The target, a DUF4318 domain-containing protein from the Terrabacteria group, poses a problem of mixed chemistry. Its site is built from strands and loops in which isoleucines, alanines and tyrosines lie alongside lysines and glutamates, so a binder has to cover nonpolar surface while leaving charges and hydroxyls with partners or with water.

Target sequence: MTEPTYILIRESSNESGYTAHPFPTETSAYAAMDCMVESDTAAIETTYHLSPRVEQVSSYKTQLIFDTIIAESDMTVKITYSVYAIEK

Starting minibinder, 70 residues: SDFYISAKDELKDAYEEIMKEVEEEVGENASDSEILSALKRLKSEDDSGDNARGIVYMLLIHYLEFQLAQ

A model of the two together, with the target as the first chain:
């Protein structure tokens, strides 16, 4: 009998790949999510001179959303942060 | 080899497909290490672009790496 592991997944629509970050508790996973959202918001404001929107998509998903020009194309960038509990 | 994942309905089809592929490769009684190796290989070969499959790979791989490091 095992306790769940909580894994925070960060993905961005303008980047390939995902990052994954395991945590022993739900509280620590969501605290890390909040920290990432704040850090990414600050980076976006510095890089693009705009304020992204923060939307809670579900109880376990938050999105950071902004519109910009990447590789000379208009695009919507979405950074998605999700926490999943997993056990075997 | 069954895993419980929260929000399973969202990932259910991808999870079932991936675990079927793993079991076809390494068998139903494979060790966690063998399952991990298969998952890494399957992930590297997956060109579907399916977001749910991407998430399932990352969840299972990072869970198993965390458990095996204990």
């Amino acid at each position: 009998m095992t306790e769940p592991t909580y894994i925070l997944i960060r993905e961005s629509s303008n980047e390939s790949g995902y990052t994954a970050h395991p945590f022993p508790t739900e509280t620590s996973a969501y605290a890390a999510m909040d920290c990432m959202v704040e850090s990414d918001t600050a980076a976006i404001e510095t890089t693009y001179h705009l304020s992204p929107r923060v939307e809670q998509v579900s109880s376990y998903k938050t999105q950071l959303i902004f519109d910009t020009i990447i590789a000379e194309s208009d695009m919507t960038v979405k950074i998605t942060y999700s926490v999943y509990a997993i056990e075997k | 080899s069954d895993f419980y994942i929260s929000a399973k309905d969202e990932l259910k089809d991808a999870y079932e497909e991936i675990m079927k592929e793993v079991e076809e490769e390494v068998g139903e009684n494979a060790s966690d290490s063998e399952i991990l190796s298969a998952l890494k290989r399957l992930k590297s070969e997956d060109d579907s672009g399916d977001n749910a499959r991407g998430i399932v790979y990352m969840l299972l791989i990072h869970y198993l790496e965390f458990q095996l490091a204990q």

Nothing here is measured in an experiment; structures and binding effects alike are computational predictions.

The starting binder lays its N-terminal loop along target residues 84 to 88 and rests helix 3 on the strands, with further contacts from helices 1 and 2. Each mutant is made from, and compared with, the best design so far, called the template. Target residues are always marked as such, and all others are the binder's.

## Mutant 1: N51->K

With N51->K, the modelled complex seems about as tightly bound. In helix 3, N51 hydrogen bonds to target E11 and Y18. Lysine replaces these bonds with a salt bridge to target E11, apparently an even trade. The template keeps N51.

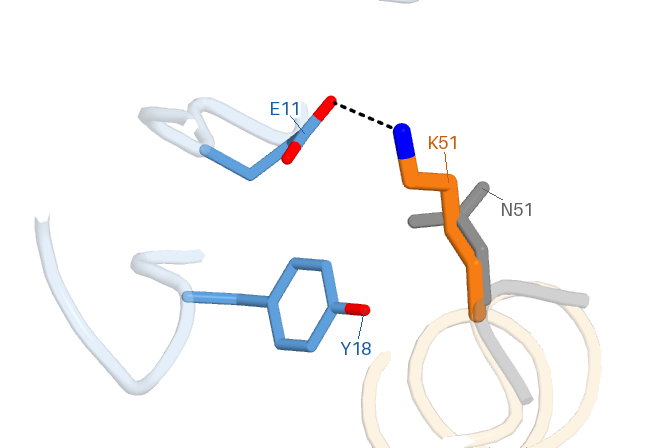
N51->K beside target E11 and Y18, with the old side chain gray, the new one orange and target residues blue. Throughout, dashed lines are the polar contacts of just the one model drawn; the discussion ignores those that don't recur across predictions.

## Mutant 2: D32->W

When introduced into this binder, D32->W severely impairs predicted binding. D32, in helix 2, forms a salt bridge with target K88, while the tryptophan mutant cannot be placed reliably on the target. Lost charge, added bulk or both could be responsible. D32 stays.

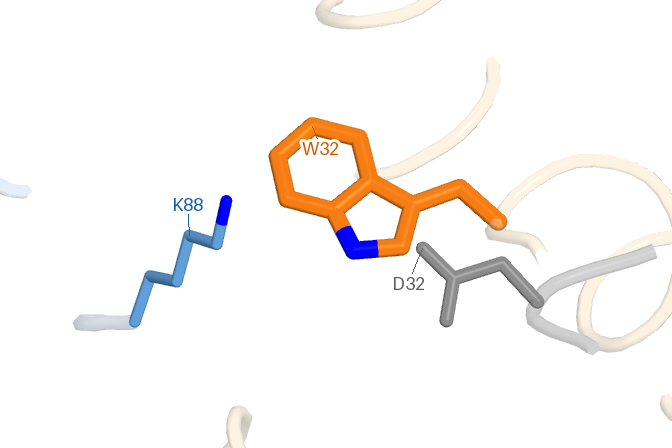
D32->W beside target K88.

## Mutant 3: L59->K

For predicted binding, L59->K is very harmful. L59 projects from helix 3 onto target I7, I9 and Y84, and with lysine no dependable complex emerges. Burying a charge on this nonpolar patch probably costs too much, and the mutation is dropped.

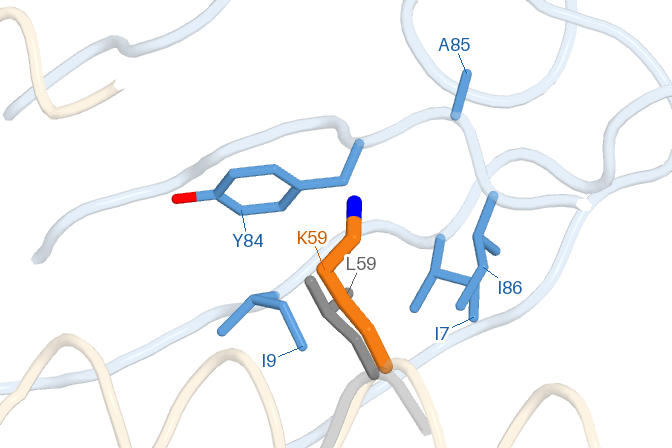
L59->K laid onto the template's pose, with target I7, I9, Y84, A85 and I86.

## Mutant 4: L59->F

With L59->F, the computed complex seems far more loosely bound. The leucine's packing against target I7, I9 and Y84 gives way to an uncertain binding mode. Phenylalanine is also nonpolar, which suggests that the trouble is the size or shape of its ring. The template is unchanged.

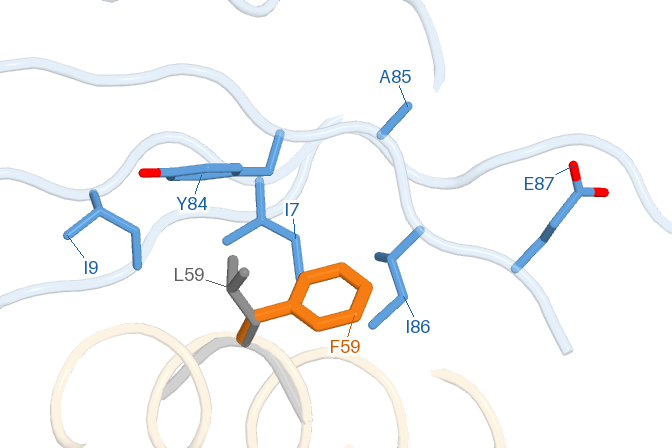
L59->F laid onto the template's pose, with target I7, I9, Y84, A85, I86 and E87.

## Mutant 5: E10->Y

Introduced into helix 1, E10->Y is predicted to impair binding greatly. E10 lies against target Y60, hydrogen bonds to target Y60 and Y84, and pairs with the charge of target K61. The mutant has no trustworthy placement, plausibly because a neutral ring cannot serve this cluster as a carboxylate does. E10 stays.

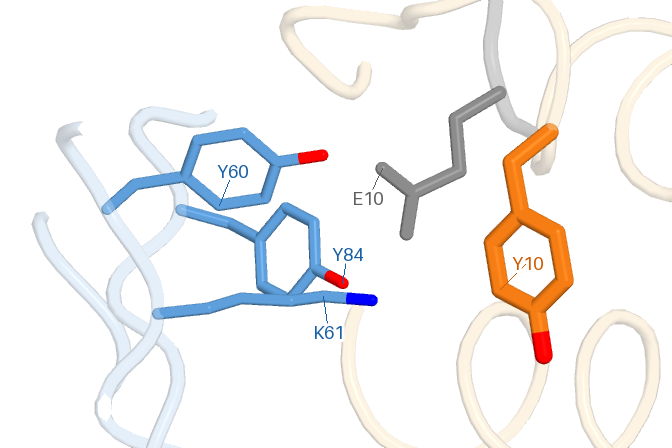
E10->Y laid onto the template's pose, with target Y60, K61 and Y84.

## Mutant 6: I55->H

For modelled binding, I55->H is strongly detrimental. I55, in helix 3, rests on target Y84, and histidine also reaches target I9 and Y18. Binder I5 gains contact with target Y84, but N51 loses its backbone hydrogen bond to target Y18, and Y63 lets go of target K88. The polar ring may shift the whole fit despite touching more residues. I55 is retained.

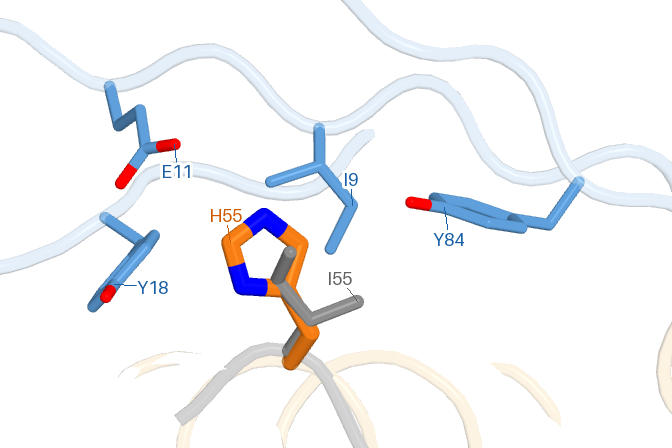
I55->H with target I9, E11, Y18 and Y84.

## Mutant 7: L59->I

With L59->I, the predicted complex seems more tightly bound. Isoleucine keeps the leucine's contacts with target I7, I9 and Y84 and adds target I86. In the binder's loop, F3 now meets target I86 and I5 meets target Y84, although Y63 loses contact with target E87 and its hydrogen bond to the backbone of target K88. The isomers are equal in size, so branching nearer the backbone probably suits this patch better. This mutant becomes the template.

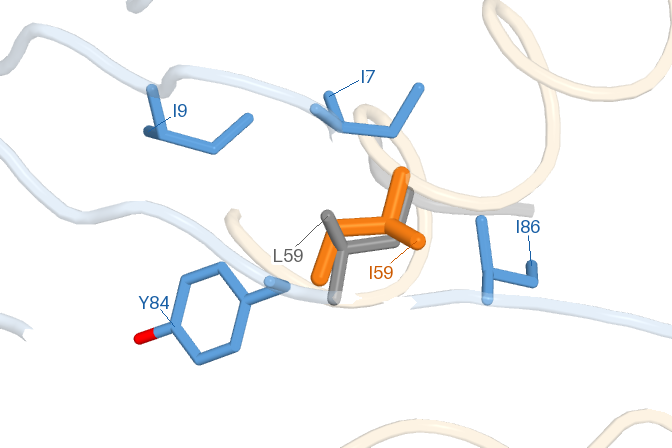
L59->I with target I7, I9, Y84 and I86.

## Mutant 8: F66->M

When introduced into the new template, F66->M sharply weakens computed binding. Near the end of helix 3, F66 covers target T5 and P22; with methionine, the binder's position becomes uncertain. Aromatic rings stack well on proline, and a flexible chain may be a poor substitute. F66 stays.

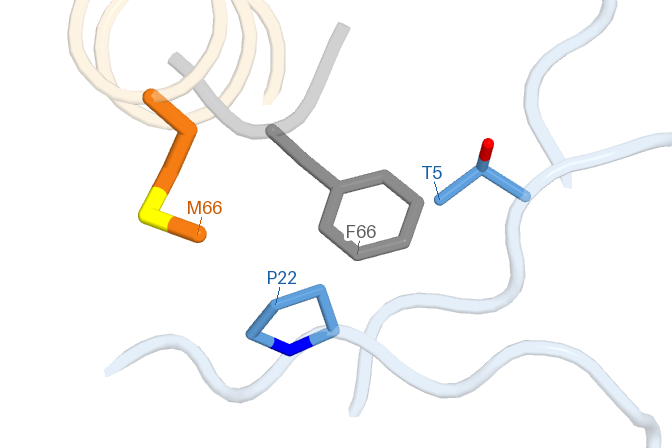
F66->M with target T5 and P22.

## Mutant 9: G54->A

For predicted binding, G54->A is essentially inconsequential. G54, in helix 3, only grazes target Y18. Alanine settles against that ring, but I55 loses contact with it and N51 loses its backbone hydrogen bond to it. The gain and losses may cancel, and the template keeps glycine.

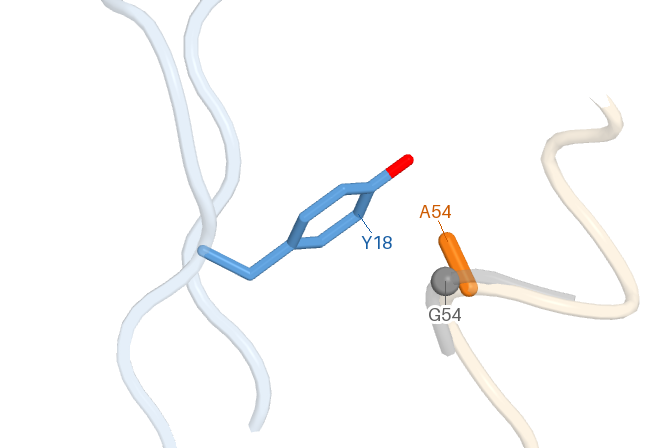
G54->A beside target Y18.

## Mutant 10: A7->L

With A7->L, the modelled complex seems much more loosely bound. A7, in the N-terminal loop, sits against target Y60 and Y84, and the leucine mutant finds no convincing arrangement. Space beside these tyrosines is probably limited. A7 stays.

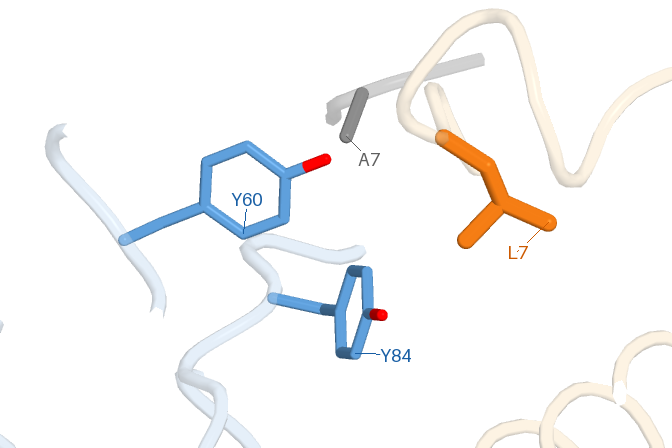
A7->L laid onto the template's pose, with target Y60 and Y84.

## Mutant 11: I59->D

Placed in this binder, I59->D badly impairs predicted binding. Isoleucine contacts target I7, I9, Y84 and I86, whereas aspartate yields no reliable complex. Together with the lysine result, this suggests that the patch rejects charge of either sign. I59 is retained.

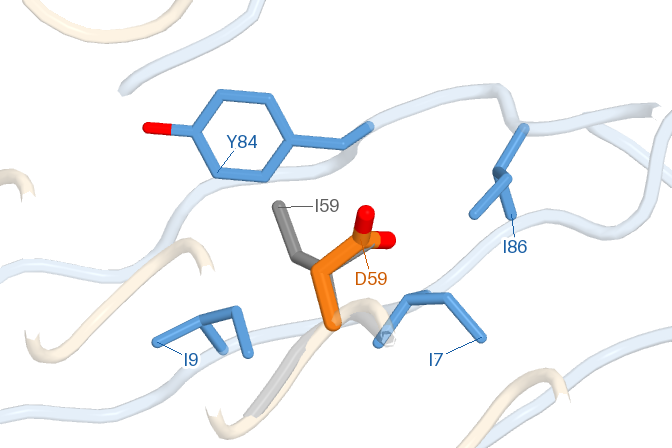
I59->D laid onto the template's pose, with target I7, I9, Y84 and I86.

## Mutant 12: E10->A

For computed binding, E10->A is very damaging. The glutamate's network with target Y60, K61 and Y84 disappears, and alanine makes no lasting contact. A7 also leaves target Y60 and F3 leaves target I86, while N51 gains packing against target Y18. Since a small replacement suffers as tyrosine does, the missing carboxylate is the likely cause. E10 stays.

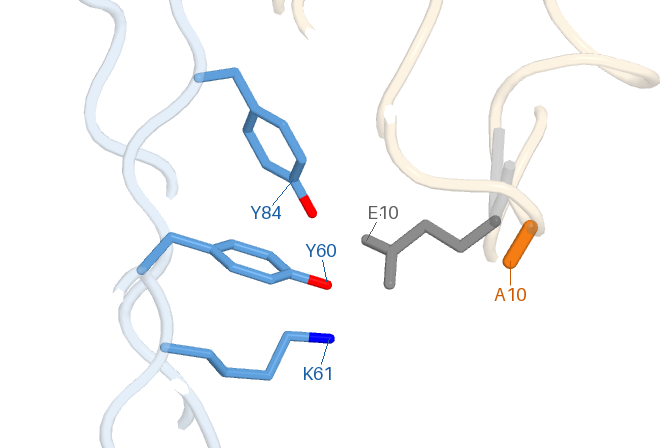
E10->A with target Y60, K61 and Y84.

## Mutant 13: E10->D

With E10->D, the predicted complex seems far less tightly bound. Aspartate keeps the hydrogen bond to target Y60, but loses the packing there and the links to target K61 and Y84. N51 also loses its backbone hydrogen bond to target Y18. The charge is unchanged, so the reach of glutamate's extra methylene appears to matter. The mutation is discarded.

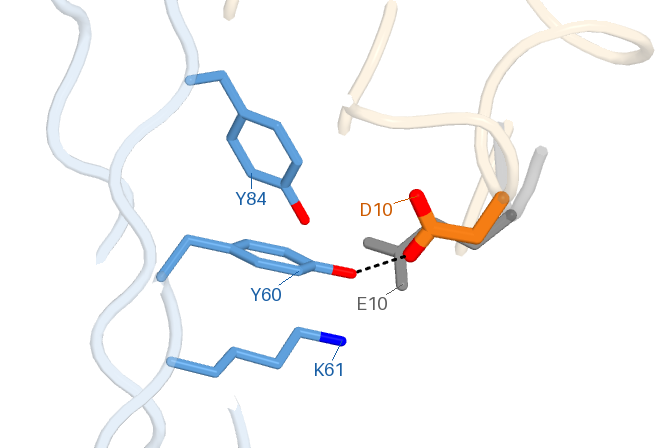
E10->D with target Y60, K61 and Y84.

## Mutant 14: H62->T

When introduced into helix 3, H62->T improves predicted binding. Histidine rests only on target A20, while threonine contacts target I7, A20 and P22. M58 loses its contact with target T19. The compact, branched side chain and its methyl group may nestle among these nonpolar residues more easily than an imidazole. This mutant, which also carries I59, becomes the template.

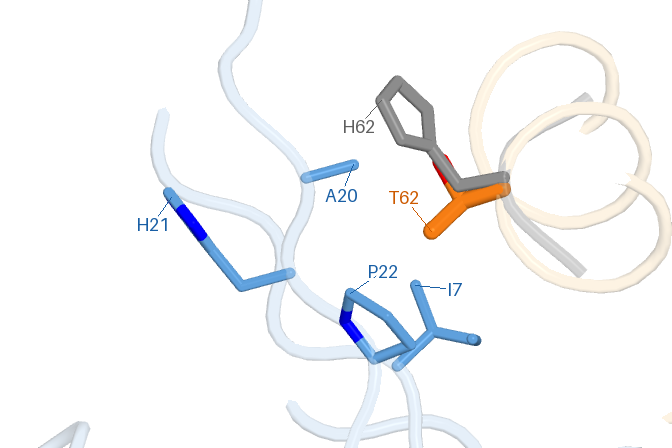
H62->T with target I7, A20, H21 and P22.

## Mutant 15: Q67->V

For modelled binding, Q67->V is highly unfavorable. In the template, Q67, late in helix 3, hydrogen bonds to target T5. Valine makes no persistent contact, and binder I5 comes away from target I86. The lost bond may explain this, perhaps along with valine's weaker preference for helices. Q67 stays.

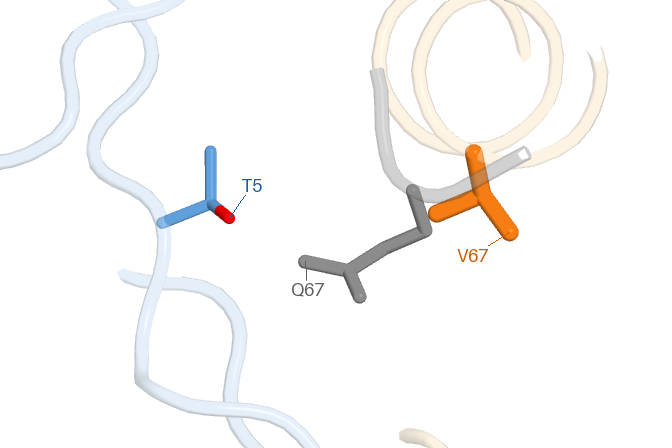
Q67->V beside target T5.

## Mutant 16: I5->R

With I5->R, the computed complex seems much looser. I5 lies on target Y84 and I86, but arginine finds no stable partner. Y4 also stops packing against target E87, and S6 loses its packing and side-chain hydrogen bond with target A85. The isoleucine probably anchors the surrounding loop, and it is kept.

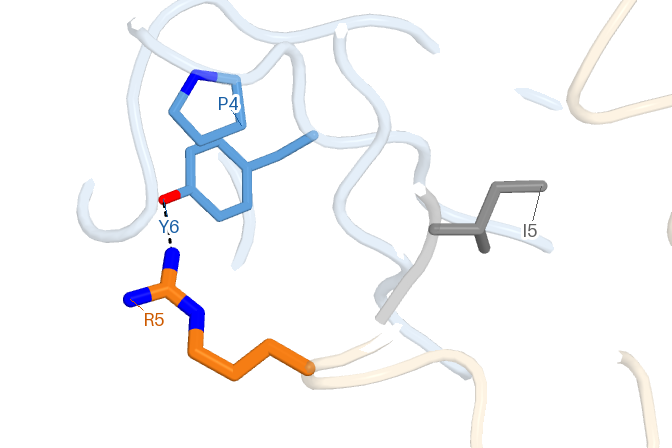
I5->R with the old binder laid onto the new pose, showing target P4 and Y6.

## Mutant 17: I55->T

When introduced into this template, I55->T has little effect on predicted binding. I55 here touches target Y18 and Y84, and threonine retains only the latter. Unlike histidine, threonine shares isoleucine's branching, which may be enough to preserve the fit. The template keeps I55.

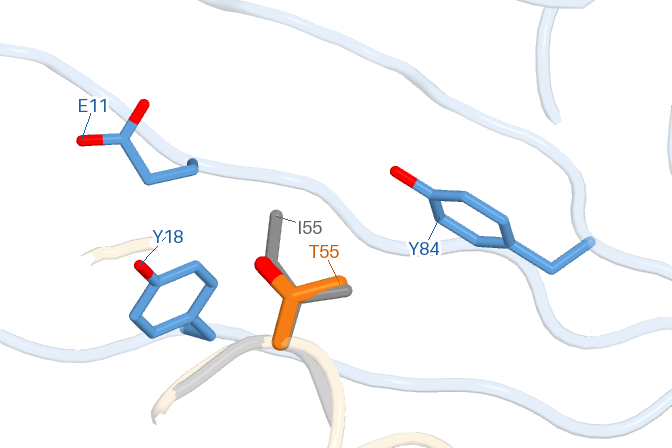
I55->T with target E11, Y18 and Y84.

## Mutant 18: A7->L

For predicted binding, A7->L is very harmful in the T62 template too. A7 contacts target Y84, whereas leucine holds no consistent contact. F3 loses target I86 and I5 loses target Y84, which suggests that the extra bulk displaces the loop. A7 stays.

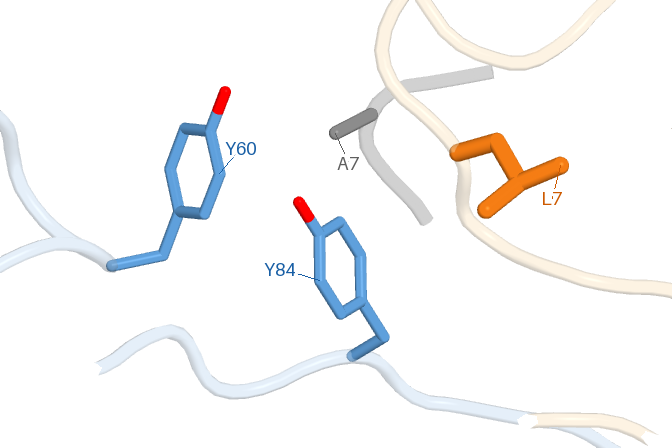
A7->L with target Y60 and Y84.

## The final design and the site's preferences

The best design is mutant 14, carrying L59->I and H62->T. It is predicted to bind far better than the starting design, and its interface is modelled with confidence.

Final sequence: SDFYISAKDELKDAYEEIMKEVEEEVGENASDSEILSALKRLKSEDDSGDNARGIVYMILITYLEFQLAQ

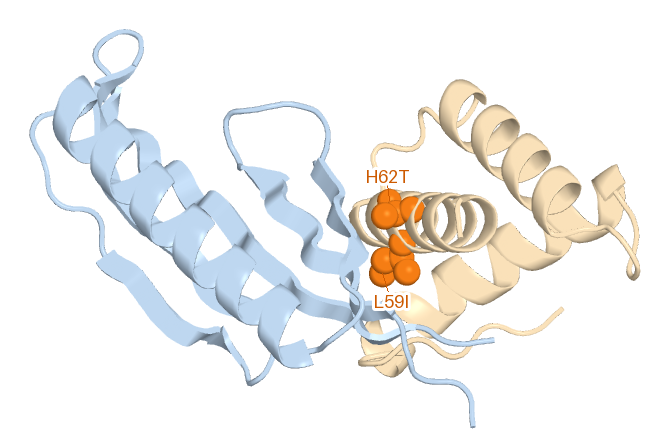
The whole final complex, with the target pale blue, the binder pale orange and the side chains changed by L59->I and H62->T as orange spheres.

The predictions favor compact, branched side chains where helix 3 crosses the strands. Position 59 does best with isoleucine against target I7, I9, Y84 and I86, and poorly with a charge or a phenyl ring. Threonine is preferred to histidine at 62, and position 55 accepts isoleucine or threonine but not histidine. Further along, aromatic F66 over target T5 and P22 is favored over methionine, and hydrogen-bonding Q67 over valine.

In the loop, where Y4 and S6 pair backbone to backbone with target E87 and A85, the predictions favor a hydrophobic I5 and a small A7, and argue against charge at the former or bulk at the latter. They also favor acids facing the target's lysines: D32 for target K88, and a full-length glutamate at 10 to reach target Y60, K61 and Y84 together. Positions 51 and 54 tolerate the mutations tried, with no predicted gain.